The starting design was a 91-residue helical minibinder directed against the ribonuclease P protein component from Actinomycetes, which it faced with its first and fourth helices and a loop.

Target sequence: MLPRTARLHESTDFRRVTRAGVRAGRPTLVVHAVLGADPQSRVGFVVSKAVGGAVVRNRVKRRLRHLVAAELSRTGTADADVPRDVVVRALPASSTSPERLGDDLASAWSQAMHRSSPGRTRTSR

Starting binder sequence: QSEDEEILEIVDAMLDIAEFAGFSSKLLYALRGFKSSVLSGSLTEEEFEYYFLIFQEEFEKSKVDEEDDEDFKDLMKDLKKAAKKKFKKKK

In silico complex, binder last:
Amino acid sequence: MLPRTARLHESTDFRRVTRAGVRAGRPTLVVHAVLGADPQSRVGFVVSKAVGGAVVRNRVKRRLRHLVAAELSRTGTADADVPRDVVVRALPASSTSPERLGDDLASAWSQAMHRSSPGRTRTSR
Amino acid sequence: QSEDEEILEIVDAMLDIAEFAGFSSKLLYALRGFKSSVLSGSLTEEEFEYYFLIFQEEFEKSKVDEEDDEDFKDLMKDLKKAAKKKFKKKK
């Protein structure tokens, strides 16, 4: 389960991440990421009414929460030492093609983490 | 697809939100009890009214994130509609 300290809560944070963050889009979702303001990475979810009714939206959000929890657990590598603020936005296809969510999130997450990495590394001299 | 299946889908979604968002233990217990009554086929209209009052009361006391609050409210509306269908066409 995604703990409360690993969640974005404020609408200003959602707007900041979506406006200033890198964007990685896939058929069922979009991941926005920016370097985090908090030592703990934080994730927010946006599932608009275009995805479906309240039961459908909740099902999508629940699946995304589990997928993100897995990603955060895996980020114990060198990249995972750098916190991110992340927004995951579900697209309408998230409800009509739910079998794609896992691959889409993993792929978009990986791309967003790579593209939001701190500027230059030691290897780029 | 029966009215009970529709009600169960709504309740499961309400439970998911209640667990994730940190709603009260009283709400969680009431949702689980309500789900059990639906599954057993024993739910009466009076029992629904009793549970629904608890859902409303605990929802109004909650201090959860705005998005979870809105989704739960939508689910309560859906639940009331589904219950109306069940008890109008019952027996």

On binder helix 1, Ile10 lay against target Val55, while Ala13, Asp16 and Ile17 gathered around target Asn58, and Phe20 rested on target Arg7 and Arg65. Asp65, in the binder's loop, hydrogen-bonded to target His9. Helix 4 presented acidic side chains to target Arg57 and Lys61, and Leu75 to target Ala54 and Val55. All structures were computed, and the effect of each substitution was inferred from the predicted interface, not measured. Each trial modified the best design so far, called the reference, and was compared with it.

Trial 1 introduced A30I+E67K. Ala30, on helix 2, had no stable contact with the target, whereas Glu67, on helix 4, formed a salt bridge with target Lys61. The variant was a better predicted binder and became the reference. Lys67 lay against target Phe14, Ile30 remained out of contact, and binder Asp16 switched its salt bridge from target Arg62 to Arg65. Lysine's long aliphatic stem may have suited the aromatic ring, although neither substitution was tested alone.

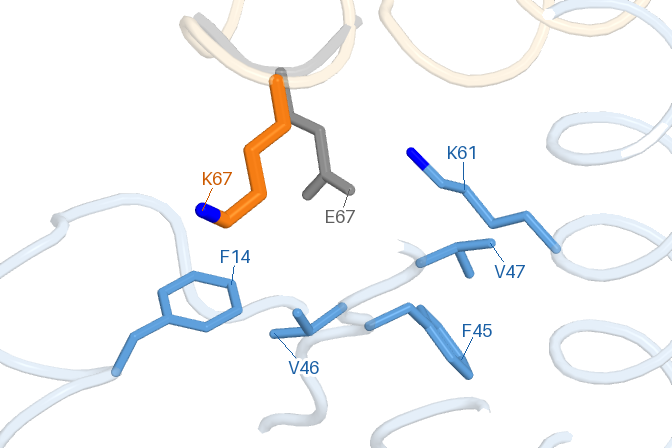
E67K near target Phe14 and Lys61, with the old side chain in gray, the new one in orange and target residues in blue. Dashes in these pictures mark polar contacts in a single prediction; the discussion ignores those that don't recur across predictions.

In trial 2, A21D replaced a helix 1 alanine that only grazed target Arg4 and Arg7. The result was a predicted loss. Asp21 did form a salt bridge with Arg7, and binder Asp16 regained its pairing with target Arg62, so the contacts did not explain the result. The cost of stripping water from the carboxylate may have outweighed the attraction.

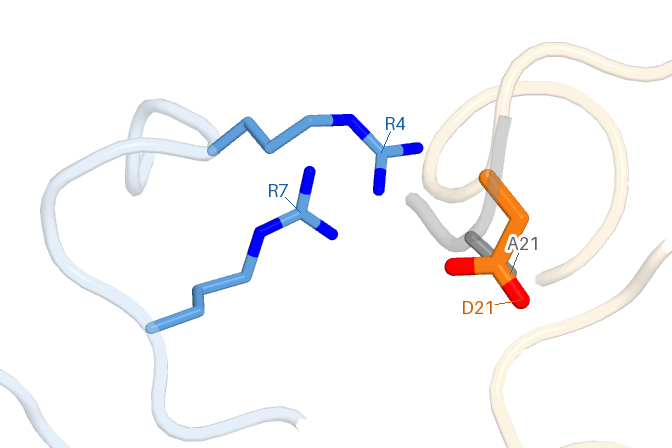
A21D beside target Arg4 and Arg7.

Trial 3 tested D65T at the loop aspartate that lay against target His9 and hydrogen-bonded to it. This design was predicted to bind more weakly. Thr65 still touched His9 but made no hydrogen bond, and binder Asp16 moved from target Arg65 back to Arg62. A neutral, branched side chain apparently could not stand in for the carboxylate.

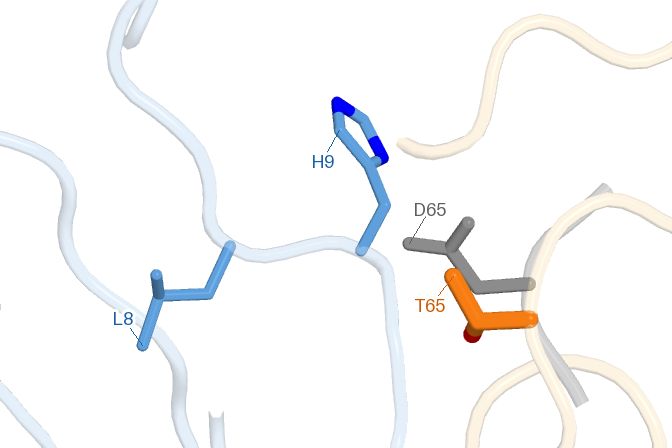
D65T with target Leu8 and His9.

Trial 4, E9L+E66H, changed two peripheral glutamates: Glu9 on helix 1 brushed target Val55 and Arg59, and Glu66 on helix 4 brushed target Ser11. The predicted effect was negative. Leu9 made only marginal contact with Val55, as did His66 with target His9 and Ser11. Removing negative charge near a basic target was a plausible cause, but the two substitutions could not be separated.

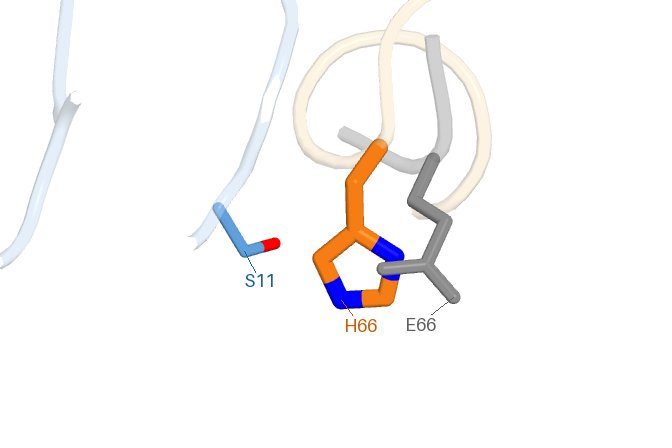
E66H next to target Ser11.

In trial 5, D71T replaced the helix 4 aspartate that formed salt bridges with target Arg57 and Lys61. The variant was a poorer predicted binder. Thr71 scarcely reached target Ala54 and Arg57, and the missing charge pairs probably mattered more than a new contact between binder Phe20 and target Leu2.

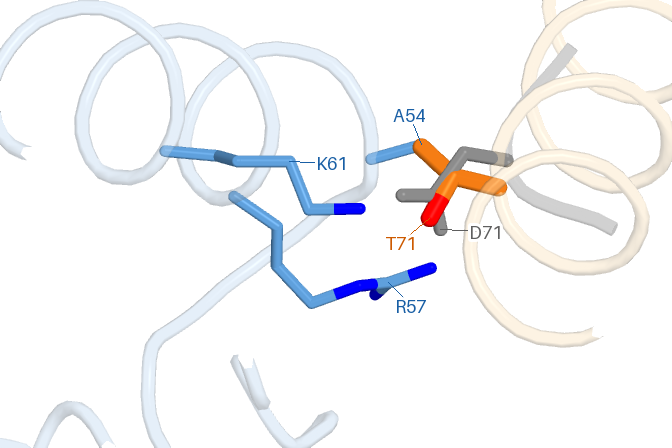
D71T among target Ala54, Arg57 and Lys61.

Trial 6 made the single substitution E66G, at the glutamate that lightly touched target Ser11. A predicted loss followed. Gly66 stayed at the fringe of target His9 and Ser11, and binder Asp16 lost its salt bridge with target Arg65. As in trial 4, the change removed both a negative charge and a good helix former, either of which may have contributed.

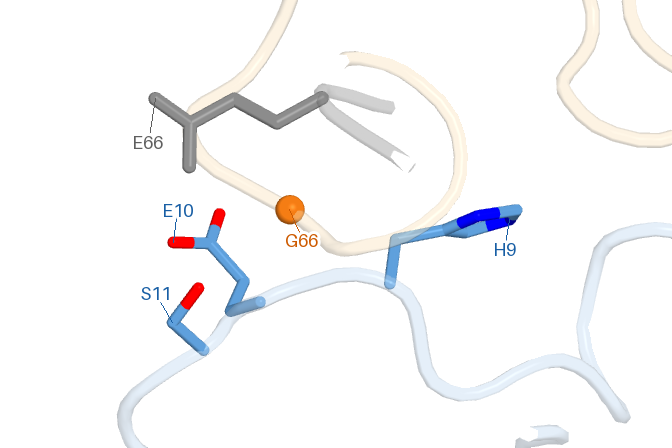
E66G alongside target His9, Glu10 and Ser11.

Trial 7 applied L75K to the helix 4 leucine that rested on target Ala54 and Val55. The predicted effect was strongly negative. The binder could no longer be placed on the target with confidence, so no new contacts could be assigned. Most likely this small nonpolar patch, flanked by basic residues, could not accommodate a positive charge.

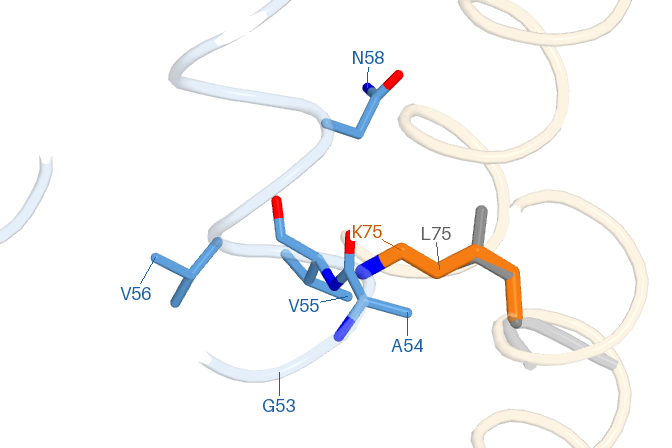
L75K, overlaid on the earlier design's pose, near target Ala54, Val55 and Asn58.

Trial 8 returned to the alanine at the edge of target Arg4 and Arg7 with A21W. Binding was predicted to be weaker. Trp21 lay against target Arg7 and His9 and binder Phe20 reached target Leu2, but the salt bridge from binder Asp16 to target Arg65 disappeared. Together with A21D, this suggested that the position suited a small residue, even when a larger one added contacts.

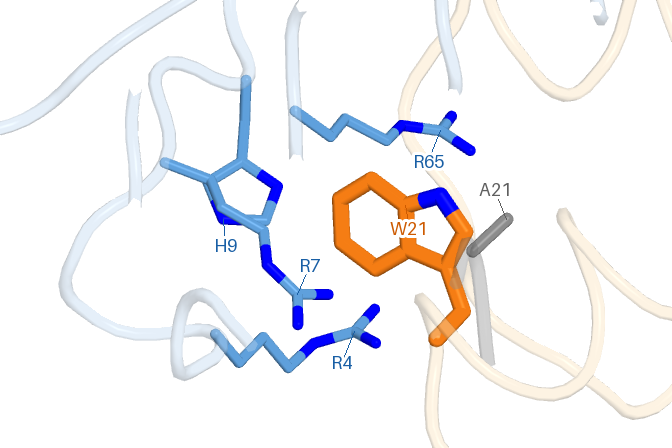
A21W with target Arg4, Arg7, His9 and Arg65.

In trial 9, F20S replaced the helix 1 phenylalanine that lay on target Arg7 and Arg65 and shared a backbone hydrogen bond with Arg7. The variant was a far poorer predicted binder. Ser20 only skimmed target Arg4, Arg7 and Arg65, and the hydrogen bond was gone. The ring had probably supplied a broad surface for the arginine side chains that serine could not.

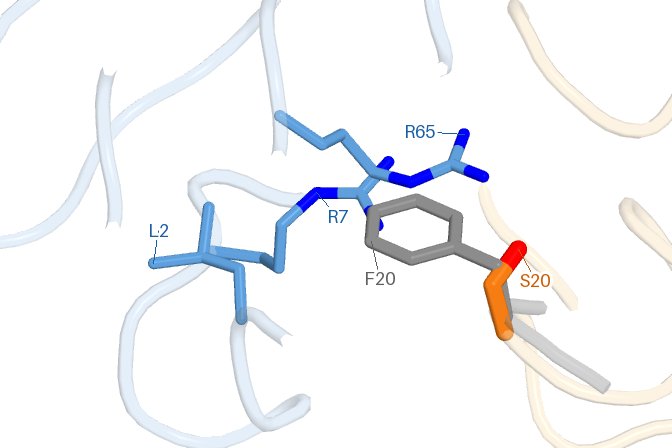
F20S near target Leu2, Arg7 and Arg65.

Trial 10 examined E70Q, at a helix 4 glutamate in slight contact with target Lys49. Predicted binding was essentially unchanged, and the reference was retained. Gln70 had no persistent contact, and binder Asp74 lost its salt bridge with Lys49, which suggested that interactions with this lysine contributed little.

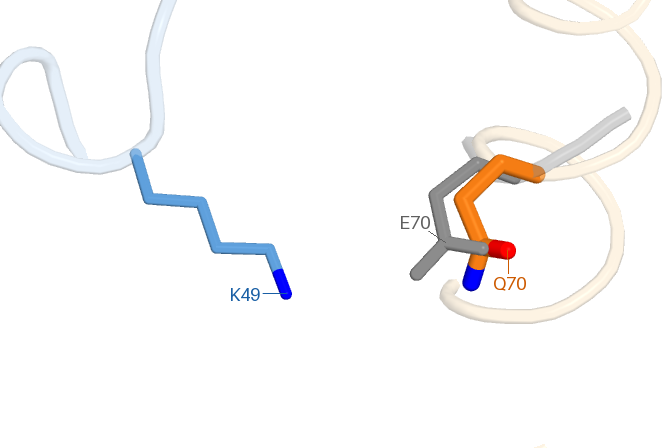
E70Q beside target Lys49.

Trial 11 introduced I17Q on helix 1, where the isoleucine leaned against target Asn58. This gave a predicted gain, and the substitution joined A30I+E67K in the reference. Gln17 hydrogen-bonded to target Lys61, and binder Glu9 settled against target Val55. An amide able to accept a hydrogen bond probably matched this polar stretch of the target helix better than a hydrocarbon did.

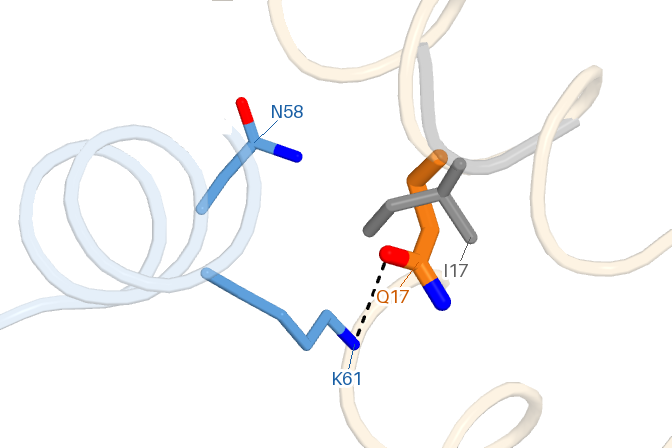
I17Q with target Asn58 and Lys61.

Trial 12 combined E19K+D68S. Glu19, on helix 1, had no regular partner on the target, while Asp68, on helix 4, formed a salt bridge with target Lys61 in the reference. The design was predicted to bind much more weakly. Neither new residue held a contact, although hydrogen bonds appeared between binder Ala21 and target Arg4, through the backbone, and between binder Glu66 and target Ser11. The broken salt bridge, the shift toward positive charge, or both could have been responsible.

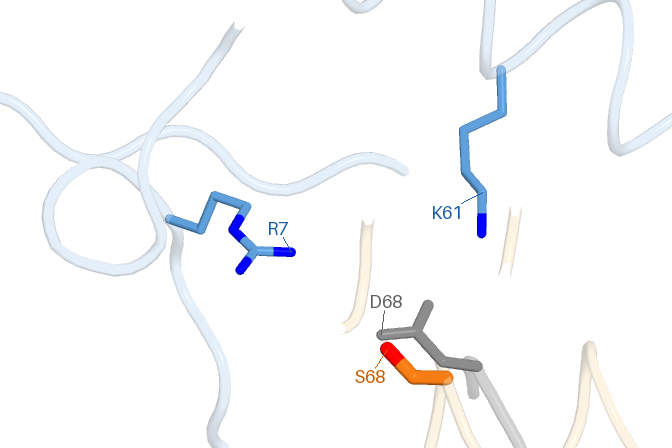
D68S near target Arg7 and Lys61.

In trial 13, D65E lengthened the loop aspartate, which by then formed a salt bridge with target Arg4 as well as its hydrogen bond to target His9. The predicted loss was large. Glu65 remained against His9 but made neither polar interaction. Because the charge was unchanged, the site appeared to need a carboxylate at aspartate's exact reach, consistent with the threonine result.

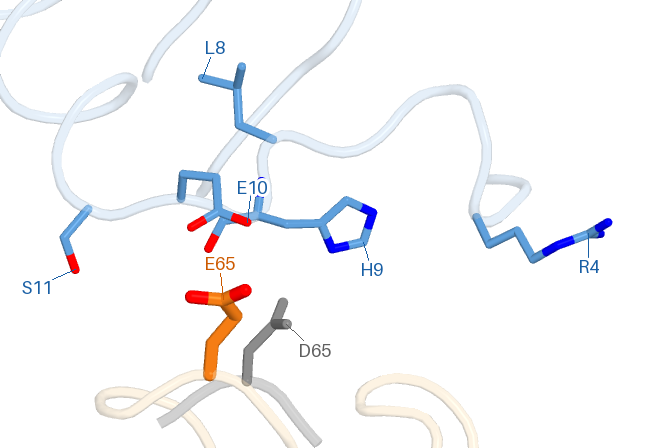
D65E beside target Arg4, His9 and Glu10.

Trial 14 tested F20W at the ring that lay across target Arg7 and Arg65. The variant was predicted to bind more tightly and was carried forward as the reference. Trp20 kept both contacts and the backbone hydrogen bond to Arg7, and extended to target Met1, Leu2 and Phe45. The larger indole probably preserved the aromatic face for the arginines while covering nonpolar surface next to them.

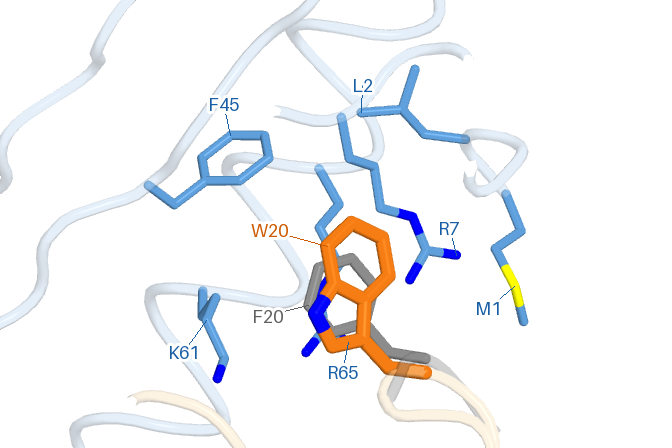
F20W among target Met1, Leu2, Arg7, Phe45 and Arg65.

Trial 15 repeated D65E with Trp20 in place and the aspartate still engaging target Arg4 and His9. The outcome was again a far poorer predicted binder. Glu65 lost those interactions and lay close to target Glu10. Repulsion between the two acids may have added to the penalty, but the feature common to both backgrounds was the loss of aspartate's polar contacts.

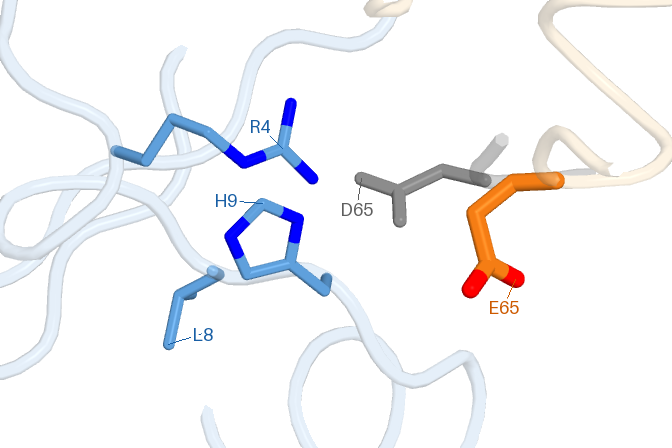
D65E with target Arg4, Leu8 and His9.

In trial 16, W20E exchanged the tryptophan spanning target Met1, Leu2, Arg7, Phe45 and Arg65 for an acidic residue. A large predicted loss resulted. Glu20 retained the backbone hydrogen bond and both arginine contacts, and even formed a salt bridge with Arg65. However, it no longer reached the nonpolar residues, and binder Gln17 lost its hydrogen bond to target Lys61. As with serine, the absence of aromatic surface was the likely cause, and a complementary charge did not compensate.

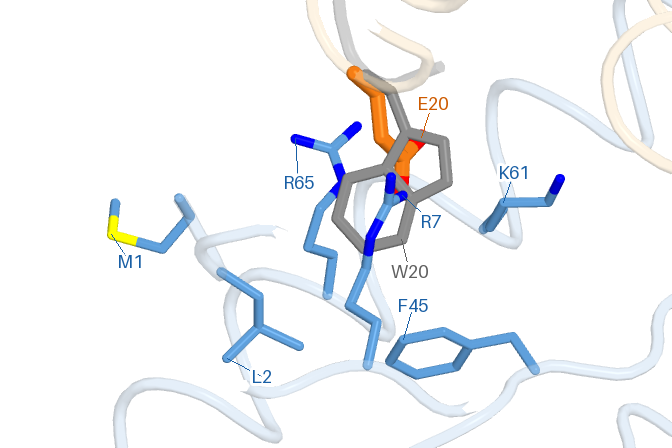
W20E near target Met1, Leu2, Arg7, Phe45 and Arg65.

The best design overall was that of trial 14, carrying I17Q+F20W+A30I+E67K. It was a far better predicted binder than the starting design, and its interface was modelled with confidence.

Final binder sequence: QSEDEEILEIVDAMLDQAEWAGFSSKLLYILRGFKSSVLSGSLTEEEFEYYFLIFQEEFEKSKVDEKDDEDFKDLMKDLKKAAKKKFKKKK

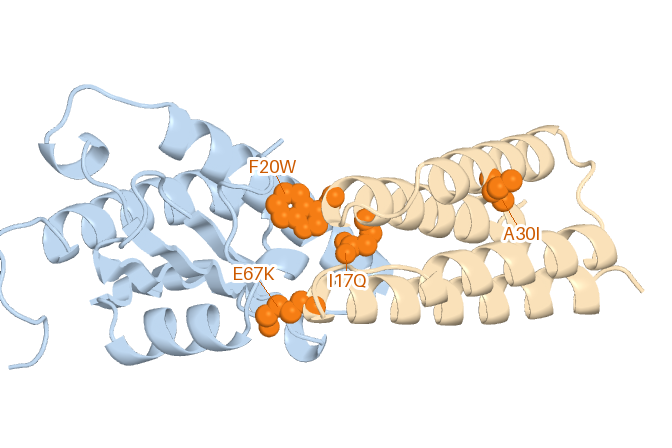
The whole final complex, with the target in pale blue, the binder in pale orange and the side chains that differ from the start as orange spheres.

Overall, the predictions favored a binder that met this basic target with nonpolar anchors and precisely placed polar groups. Binder position 20 called for a large aromatic residue, best of those tried a tryptophan reaching from target Arg7 and Arg65 to Met1, Leu2 and Phe45. Position 75 favored leucine over lysine against target Ala54 and Val55. The preferred polar residues were aspartate at 65 for target Arg4 and His9, and glutamine at 17 and aspartate at 71 for target Lys61. Support for binder Lys67 and Asp68 came only from paired substitutions, and binder Ile10, Ala13, Asp16 and Asp74 contacted the target but were never varied. The predictions disfavored replacing either anchor with a charged residue, shrinking position 20, enlarging Ala21, putting glycine at 66, neutralizing Asp71, and altering Asp65 even to glutamate.